Designing a minibinder against UlaE

A surface made mostly of loops sets a binder a mixed chemical problem. Exposed backbone groups need hydrogen-bond partners, nonpolar side chains offer patches to cover, and charged residues are costly to strip of water without compensation. The site considered here, on L-ribulose-5-phosphate 3-epimerase UlaE, has all of these close together. Every structure and binding outcome below comes from structure prediction, and none has been measured.

The target sequence is: MSPATLRFGYGTNGLTDLRLADALGLLADLGYDGVGLTLDHMHLDPLAPDLTARTREVARRLDRHGLGVTIETGARYVLDPRRKHGPSLLDPDPDGRAARTRLLTLAVRIAADLGAHAVHCFSGVTPENTSDDLAWQRLTEAFGPVLDAASAAGIPLAVEPEPGHLVATLADFHRLRQALGDPEALGLTLDIGHCQCLEPEPPADCIRAAAPWLRHVQIEDMRRGVHEHLPFGDGEIDFPPVLEALAATGYQGLTVVELPRHSHAGPRLAEESLDFLRRAAPDAARAAPARARADGAALEGSTP

The starting binder, a helical protein of 78 residues, is: SLAAIAEYGKEFYEIVMSNVSDEELKKKLEEVFEAFEKKAKEIMAEGESDETLEEMREAVRILQRNLFRAIYFFDLRN

Predicted structure:
């Protein structure tokens, strides 16, 4: 496996003020390699009655722009306008768990139709008055049908360890894999900020340890112990070693910027983020600029 | 060492049950996390057996999950 050129993307959950067509055009014009497409009402609504036609239109636009895609399933309030991420796979109501499973299975079908790298998901937060044992039982039972769909479609399901969730760490991810019999279709979404936030090892070491299972990568700045996605430079992460470690794994997927609370400045942050990532990446891993000497490179370079 | 870690769980519970603003609550929980992590690192550095270190790592993971879970539930009020 040769070292990878890093493929940068931007999460549409940070561009919610733009129509999806305009977000995709912007990202292509800026020179992104792909998009983390959150299935959400303002972009590709997974509950729309004309979903198949909308998915086909998204496919045409991705192809026209030469953009890769990962399907992300972290939309807020998508199943219930009063429950931010509910009902989850851990919901005490079996109808609620089934609703989340159906959404994930639908996301797998959309991912297959779009030729996505993976489908992102997360475990959910253990409800009040639910034991850990019961939460793990519910999680593993719910994942079965989704993994069957993912395997049949040839699309990996990439679970994200998320601060405060049942699966919150790499250790929890490995516990989930063991509980499910180490299925080939179950991979990892690694969020670099979450590594900084709560993993015992630095983010670069988390990448090295996670390498066999990487299917999706999310990236943003973050401070230790504070779960807040920040623009690059506003947190504590030293990114050059992180990007070097990622490239050295041979990872072929997208590295997607995740700034879901910054849509008010989405276009500016999309441009600034790509500029930052290109400067931080090792030379061997960067995509070549279209015109390396035309962009005033002598005045670039500060990342305070 | 497990007793020292348990004191952070008690402090966490007292903060969650306090009647302060959401902003103050989040700040206090972040401070508890920082102190807890520092203390856990000090205890782990003291040359414990491998079995004891694994037990401590598990206790740390549980407390961290509970702290971030509490913050998640408080954020839902906003």
């Amino acid at each position: 496996m040769s070292p990878a050129t890093l493929r940068f993307g931007y999460g549409t959950n940070g561009l919610t003020d733009l129509r999806l067509a305009d977000a995709l055009g912007l990202l292509a014009d800026l020179g992104y390699d792909g998009v983390g497409l959150t299935l959400d009402h303002m972009h590709l609504d997974p509950l729309a009655p004309d979903l198949t036609a909308r998915t086909r239109e998204v496919a045409r636009r991705l192809d026209r722009h030469g953009l890769g895609v990962t399907i992300e399933t972290g939309a807020r309030y998508v199943l219930d306008p009063r429950r931010k991420h509910g009902p989850s796979l851990l919901d005490p109501d079996p109808d609620g768990r089934a609703a989340r499973t159906r959404l994930l299975t639908l996301a797998v079908r959309i991912a297959a139709d779009l030729g996505a790298h993976a489908v992102h998901c997360f475990s959910g937060v253990t409800p009040e008055n639910t034991s850990d044992d019961l939460a793990w039982q519910r999680l593993t039972e719910a994942f079965g049908p989704v993994l069957d769909a993912a395997s049949a479609a040839g699309i990996p399901l990439a679970v994200e360890p998320e601060p405060g969730h049942l699966v919150a760490t790499l250790a929890d991810f490995h516990r989930l894999r063991q509980a499910l019999g180490d299925p080939e279709a179950l991979g990892l979404t690694l969020d670099i900020g979450h590594c900084q936030c709560l993993e015992p090892e630095p983010p670069a070491d988390c990448i090295r340890a996670a390498a066999p299972w990487l299917r999706h990568v999310q990236i943003e700045d973050m401070r230790r112990g504070v779960h807040e996605h920040l623009p690059f430079g506003d947190g504590e992460i030293d990114f050059p070693p992180v990007l070097e470690a990622l490239a050295a794994t041979g990872y072929q997927g997208l590295t997607v910027v995740e700034l879901p609370r910054h849509s008010h400045a989405g276009p500016r942050l999309a441009e600034e983020s790509l500029d930052f990532l290109r400067r931080a990446a090792p030379d061997a891993a960067r995509a070549a600029p279209a015109r390396a000497r035309a962009d005033g490179a002598a005045l670039e370079g500060s990342t305070p | 060492s497990l007793a020292a870690i348990a004191e952070y769980g008690k402090e966490f519970y007292e903060i969650v049950m306090s009647n302060v603003s959401d902003e103050e609550l989040k700040k206090k929980l972040e401070e508890v996390f920082e102190a807890f992590e520092k203390k856990a690192k000090e205890i782990m550095a003291e040359g414990e057996s491998d079995e004891t270190l694994e037990e401590m790592r598990e206790a740390v993971r549980i407390l961290q999950r509970n702290l971030f879970r509490a913050i998640y539930f408080f954020d839902l009020r906003n």

In the starting model, the binder meets the target mainly through helix 3. Binder Arg61 rests against target Ala171, Arg65 pairs with target Asp132, and Phe68 sits among several target loops. Farther along the helix, Arg69, Tyr72 and Phe73 gather around target Val125, and Leu76 meets target Lys84. From helix 2, Phe33 and Glu37 reach target Gly225 and Arg224, respectively. Each variant is made from the running best and compared with it, beginning with this design.

The first variant is p.Phe68Met, and computed binding goes down sharply. The binder's phenylalanine ring lies against target Pro163, Cys197, Leu198, Gly225 and His227, whereas with methionine the binder cannot be placed reliably. Methionine is also hydrophobic, but it is narrow and flexible. The likely lesson is that this patch needs the shape of a flat, rigid ring as well as its nonpolar character.

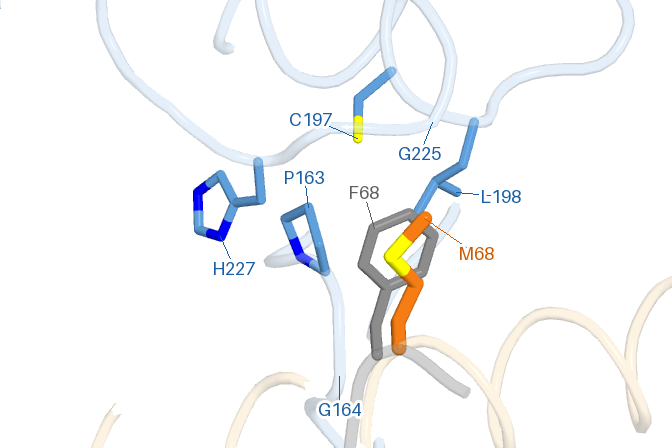
The edit p.Phe68Met, with the old side chain in gray, the new one in orange, and target Pro163, Gly164, Cys197, Leu198, Gly225 and His227 in blue. In every panel, a dashed line is a polar contact in that particular model; the discussion ignores those that don't recur across predictions.

With p.Phe33Leu/p.Arg65Thr, computed binding again falls a long way. Before the edits, binder Phe33 touches target Gly225, while binder Arg65 runs along target Gly164, His165 and Leu166 and forms a salt bridge with Asp132. The variant has no dependable bound arrangement. Short, neutral threonine could not keep that salt bridge, which is a plausible cause, but the smaller side chain at position 33 may contribute too.

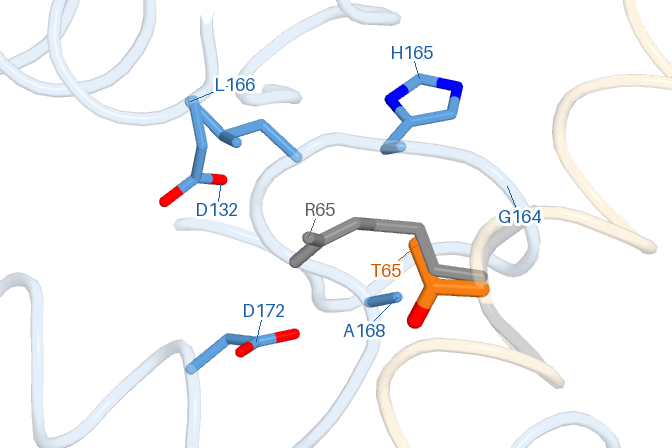
The edit p.Arg65Thr near target Asp132, Gly164, His165 and Leu166.

The edit p.Glu46Leu leaves computed binding about where it was. Neither the glutamate nor the leucine at this helix 2 position makes lasting contact with the target, which probably explains why trading a charge for a hydrocarbon matters so little. The edit is not kept.

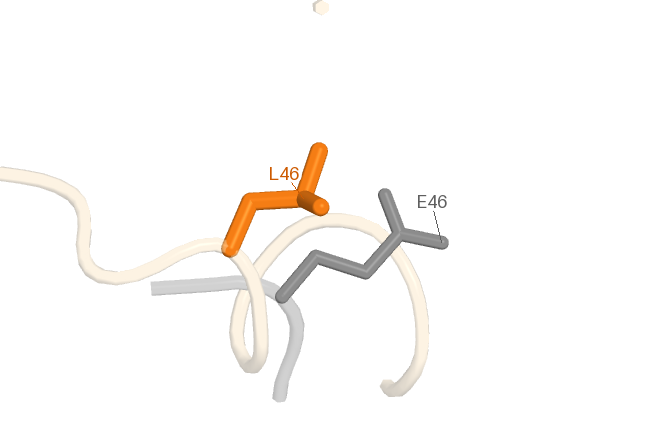
The edit p.Glu46Leu, with no target residue near enough to draw.

For p.Leu76Glu, computed binding is essentially unchanged. The binder's leucine leans on target Lys84, and glutamate keeps that contact while adding a hydrogen bond to the Lys84 backbone. Elsewhere, binder Arg61 gains a salt bridge with target Asp172. New polar contacts need not bring a net benefit, since the groups involved give up interactions with water, and the two effects may cancel here. The running best keeps Leu76.

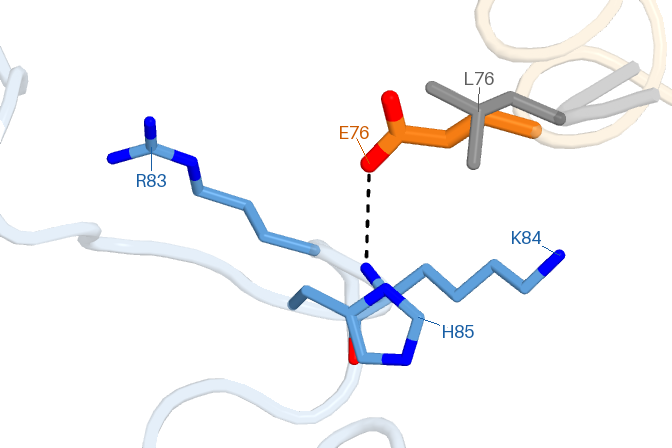
The edit p.Leu76Glu beside target Arg83, Lys84 and His85.

The pair p.Glu30Ile/p.Glu37Gln sends computed binding down. Both positions lie on helix 2, where Glu30 only grazes target Gly225 and Val226, and Glu37 lies against target Arg224 and forms a salt bridge with it. Where the variant sits is uncertain. Glutamine has roughly the shape of glutamate without its charge, so loss of the ion pair is a reasonable suspect, although its effect cannot be separated from that of the isoleucine.

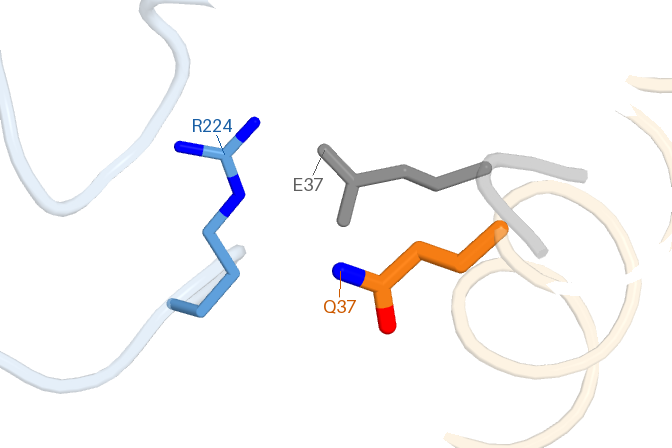
The edit p.Glu37Gln beside target Arg224, with the variant overlaid on the earlier design's pose.

After p.Tyr72Phe, computed binding holds roughly steady. The binder's tyrosine hydrogen-bonds to target His85 and rests on Val125. Phenylalanine lacks the hydroxyl, but its ring lies against both residues. This suggests that ring packing is enough here and that the hydrogen bond adds little. With no clear gain, Tyr72 stays.

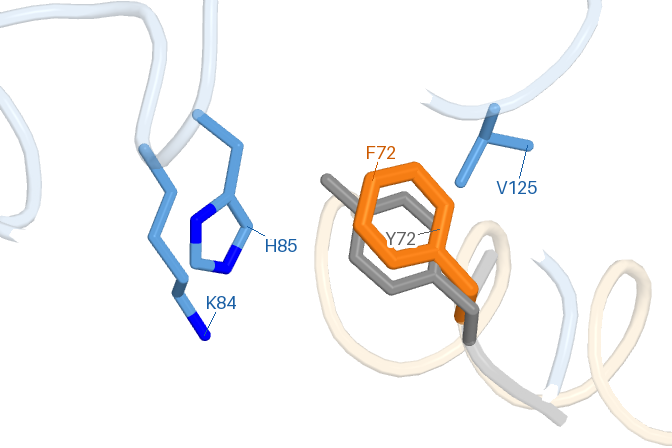
The edit p.Tyr72Phe with target Lys84, His85 and Val125.

Next comes p.Arg69Gln/p.Phe73Asn, for which computed binding goes down. Binder Arg69 lies across target Val125 and Gly164 and hydrogen-bonds to the backbone of Thr126 and Pro127, while binder Phe73 also covers Val125. The prediction for the variant is too uncertain to show new contacts. Smaller, polar amides would probably shield the valine less well, and glutamine also gives up the positive charge, but this pair does not reveal the share of each edit.

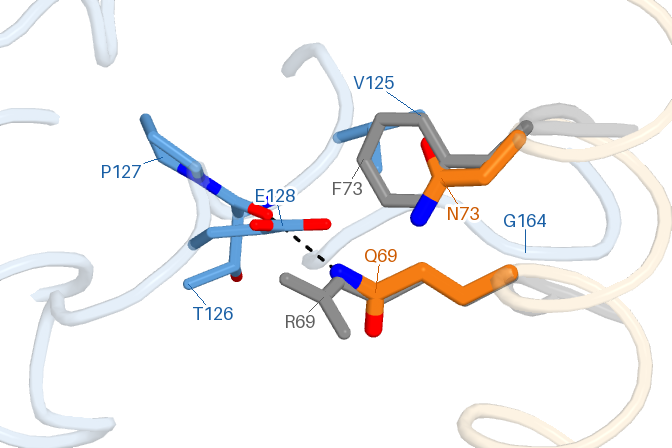
The edits p.Arg69Gln/p.Phe73Asn near target Val125, Thr126, Pro127 and Gly164.

The single edit p.Arg69Val brings computed binding down steeply. The arginine's hold on the loop from target Val125 to Pro127 gives way to a complex with no trustworthy geometry. A valine side chain is short and cannot donate hydrogen bonds, and its branching next to the backbone suits a helix poorly. Position 69 evidently matters in its own right, perhaps through its reach and its polar tip.

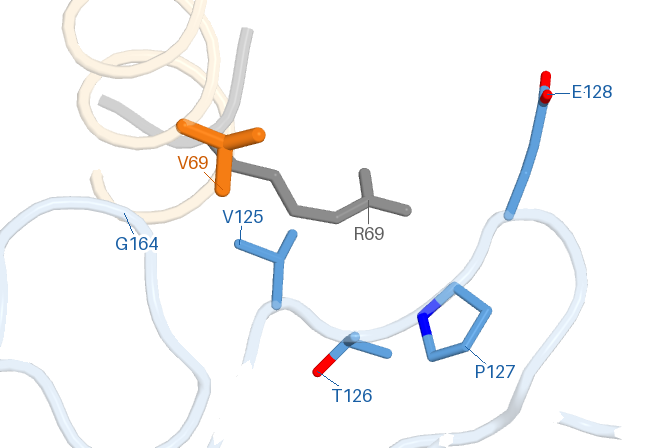
The edit p.Arg69Val facing target Val125, Thr126, Pro127 and Gly164.

With p.Phe68Tyr/p.Arg69Met, there is a large drop in computed binding. Neither the ring's seat beside target Pro163 and Leu198 nor the contact with the Val125 loop can be confirmed, because the variant's placement is unreliable. Tyrosine brings a hydroxyl into a largely nonpolar setting, and methionine keeps much of arginine's length but none of its side-chain hydrogen-bond donors. Either change, or both, could be responsible.

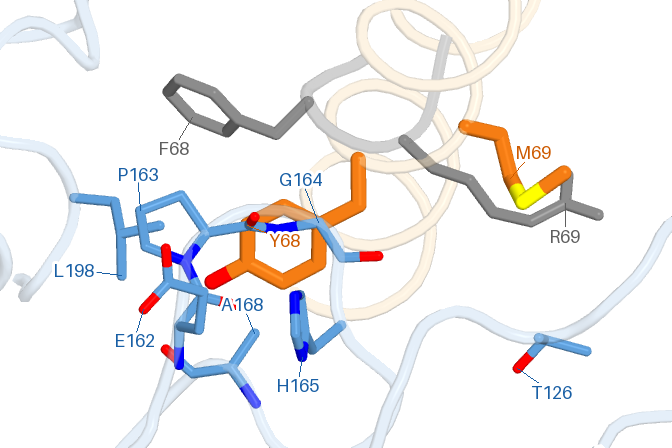
The edits p.Phe68Tyr/p.Arg69Met overlaid on the earlier design's pose, near target Thr126, Pro163, Gly164 and Leu198.

For p.Arg69Gly, computed binding also goes far down. Glycine removes the side chain that covered target Val125 and reached the backbone of Thr126 and Pro127, and no convincing complex emerges. Its flexibility may also weaken helix 3. Since glycine and valine both do badly, the loss of arginine's interactions is a simpler explanation than crowding by the replacement.

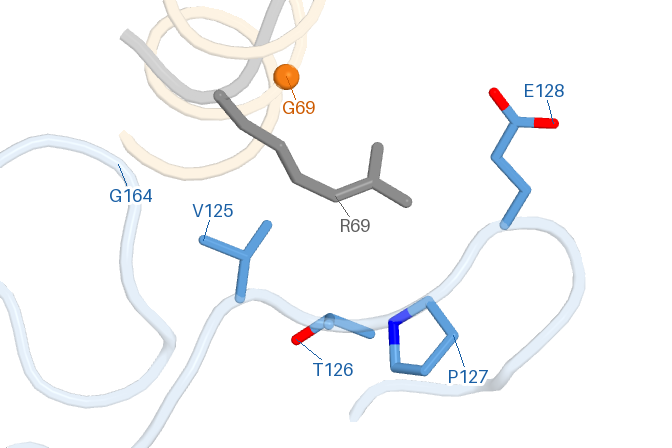
The edit p.Arg69Gly overlaid on the earlier design's pose, with target Val125, Thr126, Pro127 and Gly164.

The variant p.Phe73Thr lowers computed binding greatly. The original ring rests on target Val125, and without it the binder's position is poorly defined. Threonine is probably too small to cover the valine and may disturb the helix, so even a modest-looking contact can matter. The earlier pair with asparagine here lost less despite also changing Arg69, a difference the contacts do not explain. The starting design remains the running best.

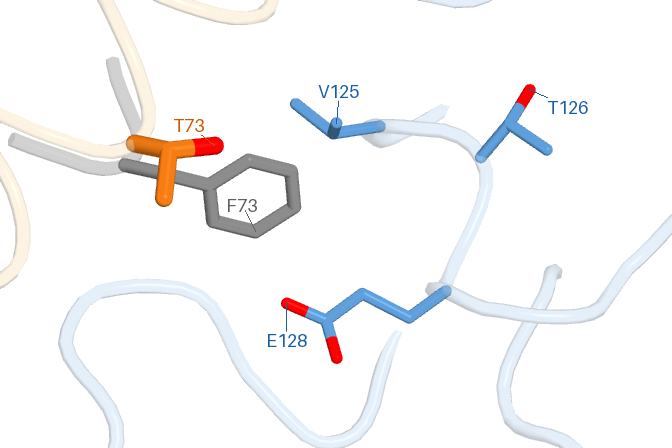
The edit p.Phe73Thr near target Val125, Thr126 and Glu128.

With p.Leu63Phe, computed binding goes up. This helix 3 position has no persistent contact with the target as either leucine or phenylalanine, so the contacts offer no explanation. The larger ring might improve packing within the binder and steady the helix, but that is conjecture. This variant becomes the running best, and Phe63 is carried forward.

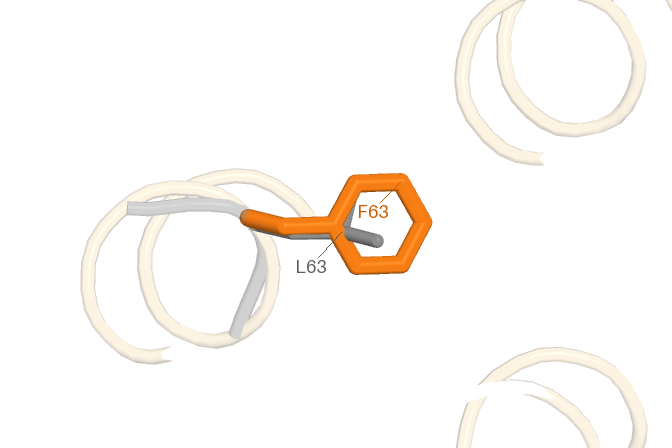
The edit p.Leu63Phe, with no target residue near enough to draw.

On that background, p.Arg69Lys/p.Asn78His drives computed binding down by a wide margin. Binder Lys69 still touches target Val125 and hydrogen-bonds to the Thr126 backbone, but lacks arginine's contacts with Pro127 and Gly164. Position 78, at the binder's end, has no stable target contact before or after. Elsewhere, binder Arg65 gains a salt bridge with target Asp172 and loses touch with Gly164, and binder Phe33 comes away from target Arg224. It is tempting to blame the lysine, but two edits are present. Neither is kept from this variant.

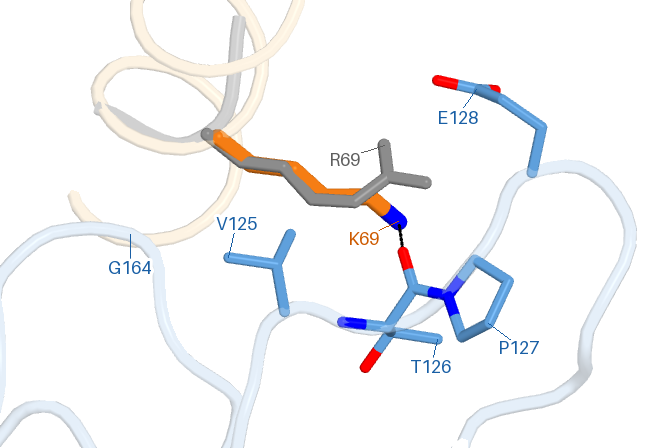
The edit p.Arg69Lys with target Val125, Thr126, Pro127 and Gly164.

For p.Tyr13Phe/p.Arg69Lys, computed binding goes up sharply. Binder Lys69 lies against target Val125 and Thr126 and keeps the hydrogen bond to the Thr126 backbone, again without arginine's contacts to Pro127 and Gly164. Position 13, on helix 1, makes no lasting target contact with either side chain, yet its neighbours gain some. Binder Tyr8 now meets target Pro200 and hydrogen-bonds to Arg224, and binder Phe12 reaches target Leu198. Meanwhile, on helix 2, Glu30 loses contact with target Val226, and Phe33 with target Arg224 and Gly225.

Helix 1 thus seems to take over from helix 2 along this target loop. Removing the hydroxyl at position 13 may let the helices settle differently, although neither edit is tested alone. The two lysine variants show how differently one substitution can fare with different partners. Both edits join Phe63 in the new running best.

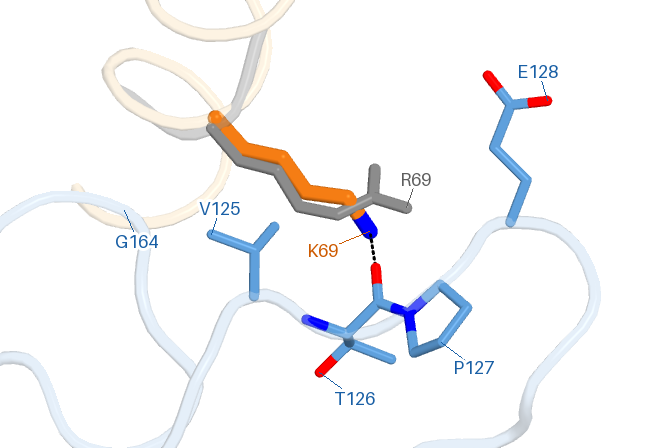
The edit p.Arg69Lys beside target Val125, Thr126, Pro127, Glu128 and Gly164.

The edit p.Phe12Ile takes computed binding a long way down. The binder's phenylalanine spans target Leu198, Arg224 and Gly225, whereas isoleucine keeps no regular contact, and the binder shifts on the target. Binder Tyr8 loses target Pro200 and Arg224, and binder Ile15 also leaves Arg224, while Glu30 and Phe33 on helix 2 regain their former contacts. This reversal suggests that the Phe12 ring anchors helix 1 to the target. The edit is dropped.

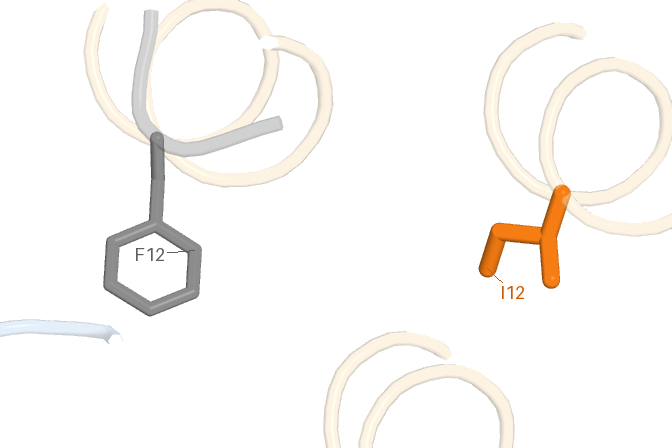
The edit p.Phe12Ile, with the old binder overlaid on the new pose and no target residue near enough to draw.

The best design overall is p.Tyr13Phe/p.Leu63Phe/p.Arg69Lys, with a confidently predicted interface and computed binding far above that of the start. Its sequence is: SLAAIAEYGKEFFEIVMSNVSDEELKKKLEEVFEAFEKKAKEIMAEGESDETLEEMREAVRIFQRNLFKAIYFFDLRN

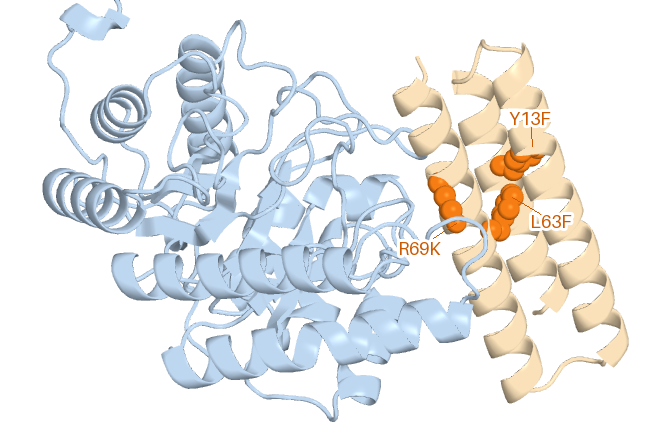
The whole final complex, with the target in pale blue, the binder in pale orange, and side chains that differ from the start as orange spheres.

The predictions favor a binder that brings both helix 3 and helix 1 to this site. On helix 3, they favor phenylalanine at 68 for the patch around target Pro163, Cys197 and Leu198, phenylalanine at 73 over target Val125, and either tyrosine or phenylalanine at 72. Position 69 appears to need a long, positively charged donor that reaches the target Thr126 backbone: arginine, or lysine when accompanied by binder Phe13. Binder Arg65, paired with target Asp132, is worth keeping, though it was changed only in a double edit. On helix 1, the predictions favor phenylalanine at 12. Binder Tyr8, Ile15, Val16 and Asn19 join it along the target loop from Arg223 to Val226, but their individual roles are untested. Phe13 and Phe63 belong to the favored binder without steadily touching the target.

The predictions argue against replacing the binder's rings at 12, 68 or 73 with smaller or more flexible side chains, and against short or uncharged residues at 69. They show no reward for an extra polar contact at 76. What they favor most consistently is aromatic cover for the target's nonpolar patches, with long basic side chains reaching the polar groups alongside.